# Nanobody side chains against the IscA surface

This site on IscA, an Fe-S cluster assembly iron-binding protein from Marinococcus, posed a mixed chemical problem. Leucines and valines sat among glutamates and amides, so a binder had to cover greasy surface without stranding the polar groups beside it.

Target sequence: MEITNGAKAVLEPLMEENNMDHLRVAVEEMEDSSQIGLVLQDPQENDQVVEANGIKVAVDNRVTDLMQDVTLDTQENDDGETQLVMAGLPEAE

Starting nanobody: QVQLVESGGGLVQAGDSLTLSCAASGRTLSTYAMGWFRQHPGKEREFVASIRGGGGSTYYADSVKGRFTISRDDVKNMVYLQMNSLKPEDTAVYYCAANPLNSPPNLPYNYQYWGQGTQVTVSS

Predicted complex (target, then binder):
């Protein structure tokens, strides 16, 4: 898992404002799919904690292999605002 | 400091429509995922609807699909929930929530900022 300098610049102020020292990659199961999300949360039991670009990330153990090749990056939305993205995430788990 | 304030709740009759508003202050939330949750008496909070920042993708709980519509006005820093064809089972406290990391999941623990709620009561 990688984190670009652009993503770090968005993430660090949010983590400081919320007094959080971890990001979390959470898995939410839907009736016909699983959703992977990035949230400000403390590590949960059985998470794999990794560090990328000086940022600690707790990864739900159901998706640790999937997240190995994912990059947290930034892109501009249609309004020109900087938005976080998870690049390299497959369509289905 | 992000603050979310819900408004527009009240007492209505079954079959009525109602629009809830969520006013955000302290920061522009245009790139945040925003959600509506509700809590029935004696129950845990449940997902109602969510909307992604930057692209406006929307998601709904099955129990409200086709009746409720989430929308946002990023210029006014507002999020709305249009509730049509209200039923007594829609009676709950409704909460606005935000995730600054733009994930619009249907679980409360994925949202970092919460309003204090607005009561909606639907009588038969």
């Amino acid at each position: 898992m990688e984190i670009t300098n652009g993503a770090k610049a968005v993430l660090e102020p949010l983590m400081e404002e919320n007094n959080m020292d971890h990001l979390r990659v959470a898995v939410e199961e839907m009736e016909d799919s699983s959703q992977i999300g990035l949230v400000l949360q403390d590590p949960q039991e059985n998470d794999q904690v990794v560090e990328a670009n000086g940022i600690k990330v707790a990864v739900d153990n159901r998706v640790t292999d999937l997240m190995q090749d994912v990059t947290l990056d930034t892109q501009e939305n249609d309004d020109g605002e900087t938005q976080l993205v998870m690049a390299g995430l497959p369509e289905a788990e | 400091q992000v603050q979310l304030v819900e408004s527009g709740g009240g007492l209505v009759q079954a079959g009525d429509s109602l629009t809830l508003s969520c006013a955000a202050s302290g920061r522009t939330l245009s790139t945040y995922a925003m959600g509506w949750f509700r809590q029935h008496p004696g129950k845990e909070r449940e997902f109602v609807a969510s909307i992604r920042g930057g692209g406006g993708s929307t998601y709904y709980a099955d129990s409200v699909k086709g009746r409720f519509t989430i929308s946002r006005d990023d210029v006014k820093n507002m999020v709305y929930l249009q509730m049509n064809s209200l039923k007594p089972e829609d009676t709950a406290v409704y909460y606005c929530a935000a995730n600054p990391l733009n994930s619009p999941p249907n679980l409360p623990y994925n949202y970092q900022y919460w309003g204090q709620g607005t009561q909606v009561t639907v009588s038969s």

Numbering runs sequentially along each chain, without an antibody scheme. All structures and effects on binding came from computational modelling, and none was measured.

At the start, the binder's CDR3 lay along the target strand carrying G37 to L40, while its CDR1 reached target E17 and E81. Every swap was made on the best design so far, called the reference.

## N106T

The predicted binding call for N106T in CDR3 was a gain, and it became the reference. Asparagine had made a backbone hydrogen bond to target E28 and rested against M30. Threonine kept the bond and added a side-chain one to E28. A hydroxyl suits a carboxylate, which plausibly outweighed the M30 contact and the others lost nearby.

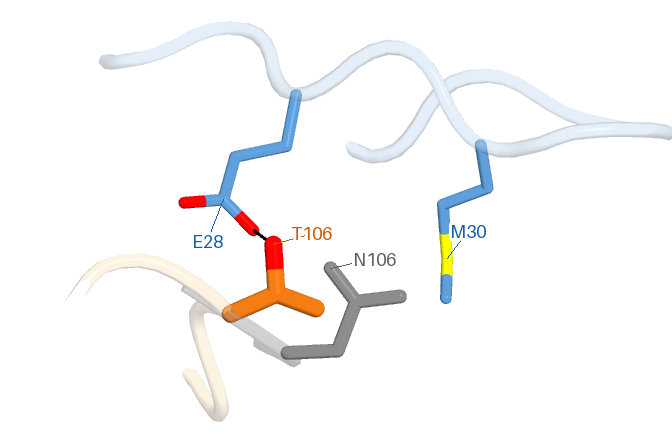
N106T beside target E28 and M30, with the old side chain gray, the new one orange and target residues blue. Throughout, dashed lines are the polar contacts of just the one model drawn; the text counts only contacts that most of the models share.

## L107K

Next to the reference, the L107K variant was predicted to bind worse and was dropped. Leucine's backbone had hydrogen-bonded to target E28, whereas lysine hardly reached it and formed no salt bridge. Binder Y109 also lost its backbone bond to target Q41, suggesting that the loop had shifted.

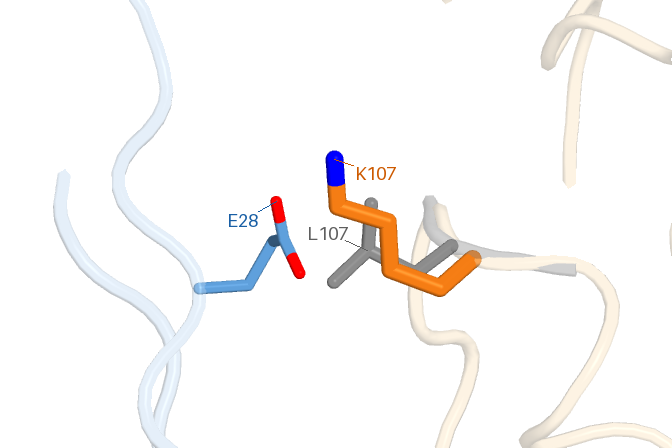
L107K with target E28.

## Q112N

The modelled effect of Q112N, late in CDR3, was an improvement, so it was kept. Both amides lay against target L40 and hydrogen-bonded to its backbone, but binder L101 now also reached target L11. Removing a methylene may have let the loop settle closer.

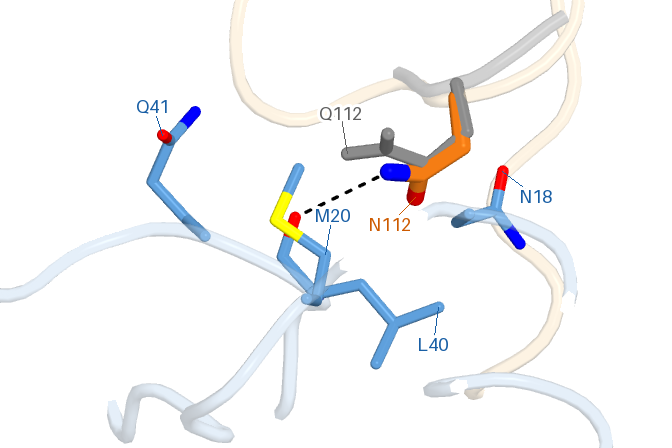
Q112N among target N18, M20, L40 and Q41.

## N112Y

The computed call for N112Y was a large loss, and asparagine stayed. The model could no longer place the binder with confidence, so the new contacts were unreadable. An aromatic ring may simply have been too bulky where a small amide had met the backbone of target L40.

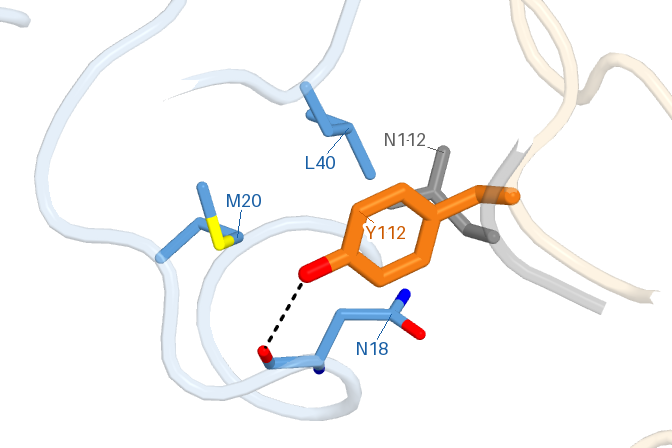
N112Y with target N18, M20 and L40.

## L101I

The L101I variant was predicted to bind far worse and was rejected. This CDR3 leucine had nestled against target L11, L38, V39 and L40, and isoleucine traded L11 for L84. Since the two are isomers, shape probably mattered, although the contacts did not explain so large a drop.

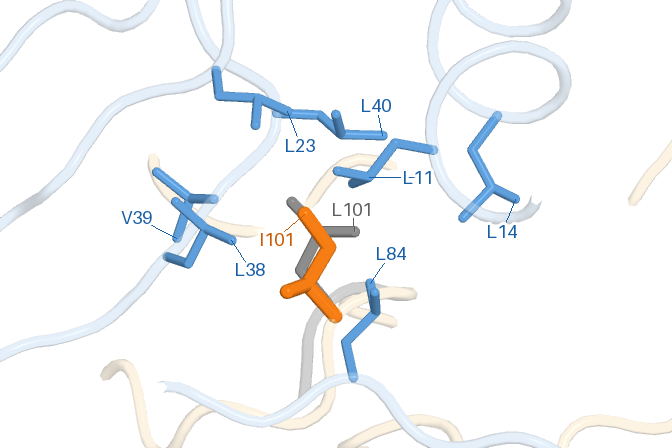
L101I amid target L11, L14, L23, L38, V39, L40 and L84.

## S103G

The predicted effect of S103G was an improvement, and it joined the reference. Serine had leaned on target G37 and L38, whereas glycine made a backbone-to-backbone hydrogen bond with L38. Binder N99 lost its own bond to L38, but binder P104 gained contact with target A26 and E28, and binder R52 bonded to target Q35. Losing the side chain probably let the main chains approach each other.

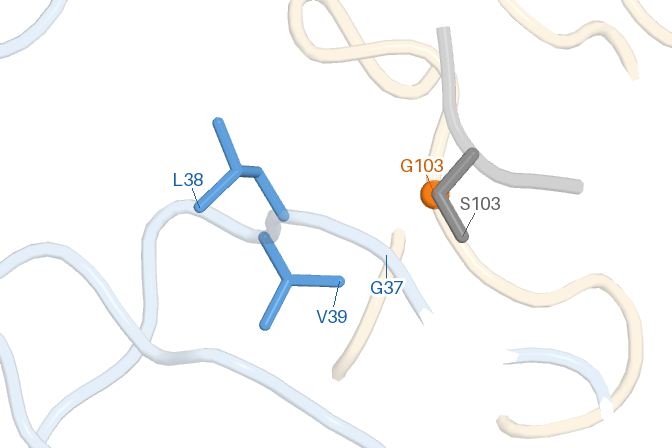
S103G beside target G37, L38 and V39.

## N110Q

The modelled call for N110Q was a loss, so it was discarded. Asparagine in this CDR3 position had hydrogen-bonded to target E28 and Q41 while touching V39. Glutamine retained only the V39 contact, presumably because the extra methylene put its amide out of register.

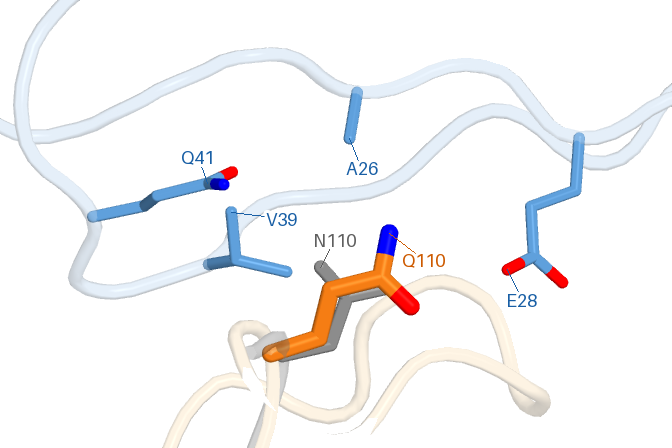
N110Q with target A26, E28, V39 and Q41.

## L101M and N112H

The variant carrying L101M and N112H was predicted to bind far worse, and neither swap was kept. Methionine preserved leucine's contacts and added target L84. Histidine still bonded to the backbone of target L40 and also touched N18. However, binder G103 lost its bond to target L38, and binder Y113 no longer lay against target N18. The larger residues may have displaced the loop, but their effects could not be separated.

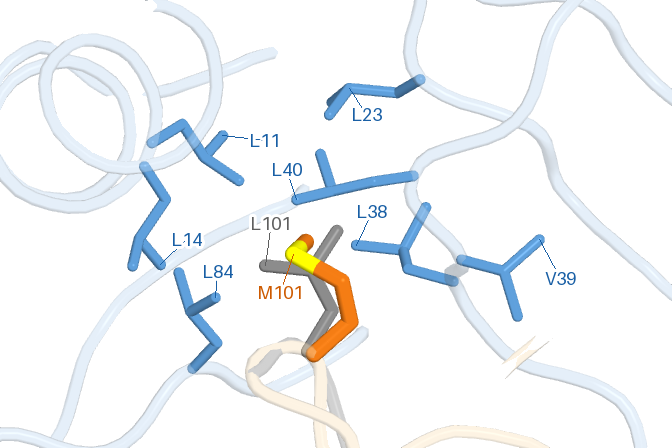
L101M among target L11, L14, L23, L38, V39, L40 and L84.

## Y113I

The computed effect of Y113I, at the end of CDR3, was a reduction, and tyrosine stayed. It had lain against E17 and N18 on the target helix and hydrogen-bonded to both. Isoleucine only grazed N18, probably lacking both the reach and the hydroxyl for this polar edge.

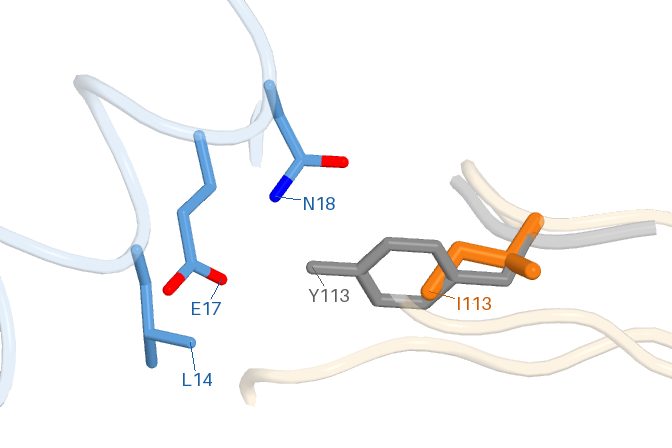
Y113I near target L14, E17 and N18.

## L101V and Y113N

The predicted call for L101V with Y113N was a loss, leaving the reference unchanged. Valine kept leucine's partners and added target L23 and L84. Asparagine, however, lost tyrosine's bonds to target E17 and N18 and scarcely touched N18. That resembled Y113I and hinted that polarity without reach was insufficient, though either swap could have contributed.

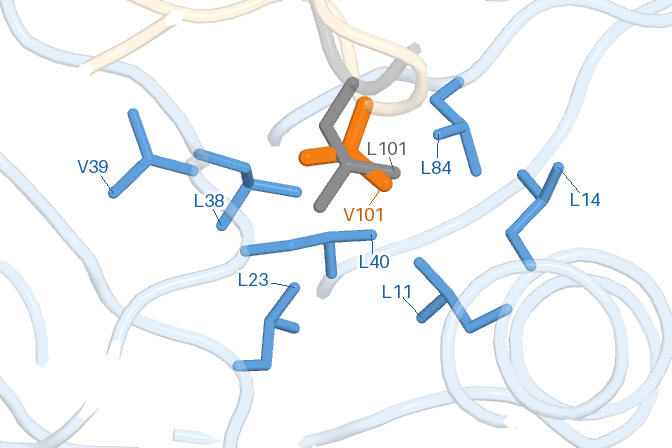
L101V among target L11, L14, L23, L38, V39, L40 and L84.

## T106K and N112Y

With T106K and N112Y together, the binder was predicted to bind far worse, and both were dropped. No reliable pose emerged to show what replaced the bonds to target E28 and L40. N112Y had done the same alone, so this design said little about lysine at 106.

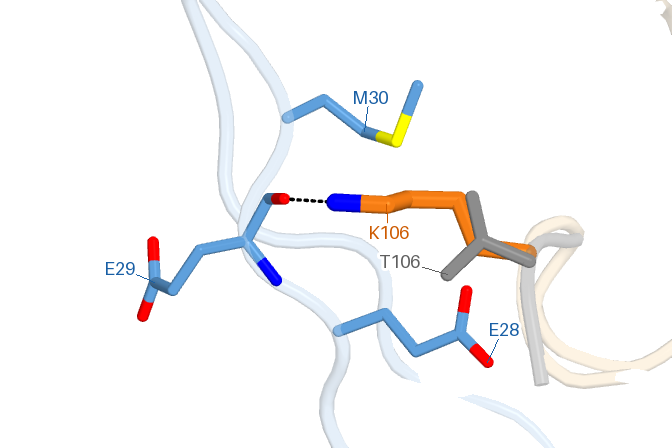
T106K with target E28, E29 and M30.

## Y59T

The modelled effect of Y59T in CDR2 was roughly neutral, and the reference stood. Tyrosine had covered target M30 and Q35 and hydrogen-bonded to Q35, while threonine merely brushed them. Those contacts apparently contributed little.

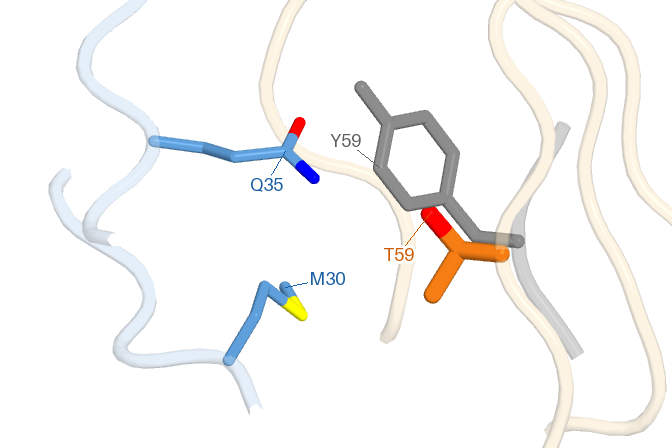
Y59T beside target M30 and Q35.

## L107R and Y109R

The computed call for L107R with Y109R was a gain, and both entered the reference. The backbone bonds from 107 to target E28 and from 109 to target Q41 survived, and R109 now also lay against Q41. Added positive charge might have suited this acidic target, but neither arginine formed a salt bridge, and lysine at 107 had been predicted to hurt. Neither swap could be credited separately.

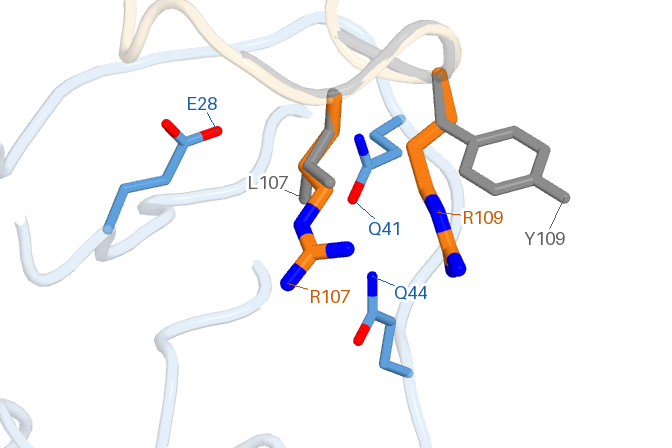
L107R and Y109R with target E28, Q41 and Q44.

## N99Y

The N99Y variant was predicted to bind far worse and was rejected. This CDR3 asparagine had only skimmed target L38 and V39, and tyrosine found no stable partner. Contacts shifted along the loop: binder P105 came away from target Q35, and binder Y113 stopped resting on target E17 and N18. The ring probably disturbed CDR3's shape.

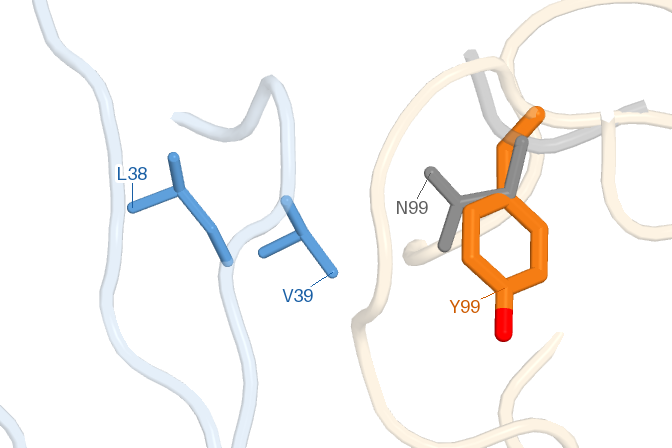
N99Y near target L38 and V39.

## L101F and R107E

The predicted effect of L101F with R107E was about neutral, so neither was adopted. Phenylalanine kept leucine's contacts and extended to target L14, L23 and L84. Glutamate preserved the backbone bond to target E28 but placed a like charge beside it. Better burial may have offset repulsion, or both swaps may have mattered little.

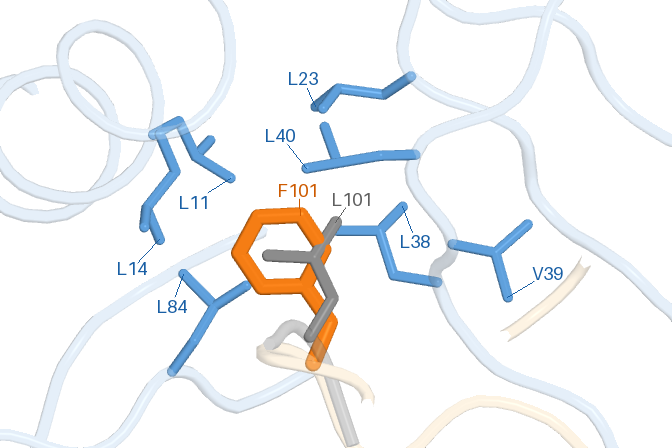
L101F among target L11, L14, L23, L38, V39, L40 and L84.

## P105H

The modelled call for P105H in CDR3 was a loss, and proline stayed. It had rested on target M30 and Q35. Histidine kept M30 and hydrogen-bonded to Q35 and, through its backbone, to E28, while binder Y59 lost some contact with target Q35. The new bonds did not explain the loss, so proline's rigidity may have been worth more.

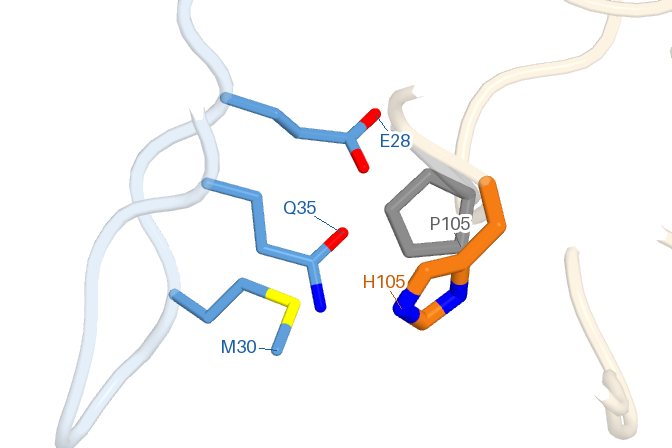
P105H with target E28, M30 and Q35.

## Y32I and N112L

The variant combining Y32I in CDR1 with N112L was predicted to bind far worse and was dropped. Position 32 lost its faint contact with target L14. Leucine at 112 touched target L14, N18 and L40, but its side chain could not hydrogen-bond to the L40 backbone. The salt bridge from binder R27 to target E17 also disappeared. Losing the amide was a plausible cause, though it was not isolated.

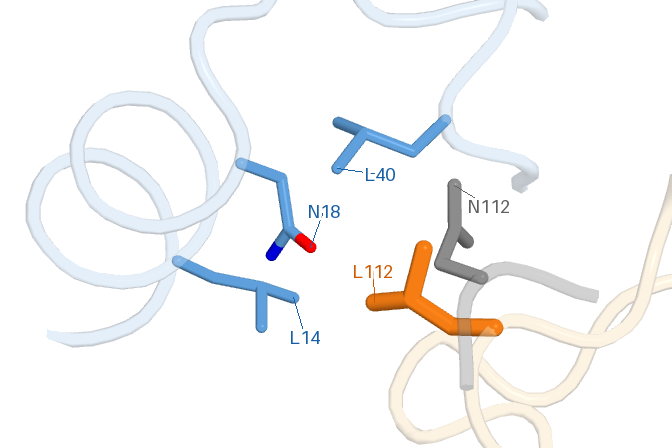
N112L with target L14, N18 and L40.

## What the predictions favored

The best design carried S103G, N106T, L107R, Y109R and Q112N, all in CDR3. It had a confidently modelled interface and was predicted to bind far better than the start.

Final nanobody: QVQLVESGGGLVQAGDSLTLSCAASGRTLSTYAMGWFRQHPGKEREFVASIRGGGGSTYYADSVKGRFTISRDDVKNMVYLQMNSLKPEDTAVYYCAANPLNGPPTRPRNYNYWGQGTQVTVSS

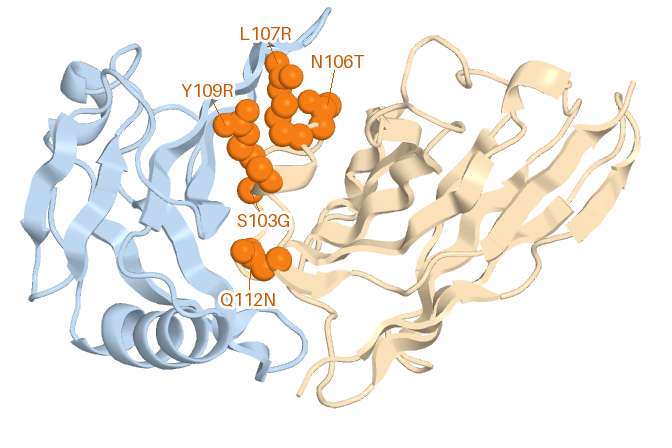
The final complex, with the target pale blue, the binder pale orange and side chains that differ from the start as orange spheres.

The predictions favored a CDR3 fitted closely to the target's L38 to L40 strand, with leucine at binder position 101 in the hydrophobic patch and glycine at 103 for backbone pairing. Around that core they favored short polar side chains: threonine at 106 for target E28, and asparagine at 110 for target E28 and Q41 and at 112 for the target L40 backbone. They also preferred proline at 105, tyrosine at 113 to reach target E17 and N18, and arginines at 107 and 109 as a pair. Position 59 looked tolerant.

The swaps to avoid, by these predictions, were tyrosine at 99 or 112, isoleucine at 101 or 113, glutamine at 110, histidine at 105 and lysine at 107. Extra contacts alone did not reliably improve predicted binding, and the fit of the whole loop seemed to matter more.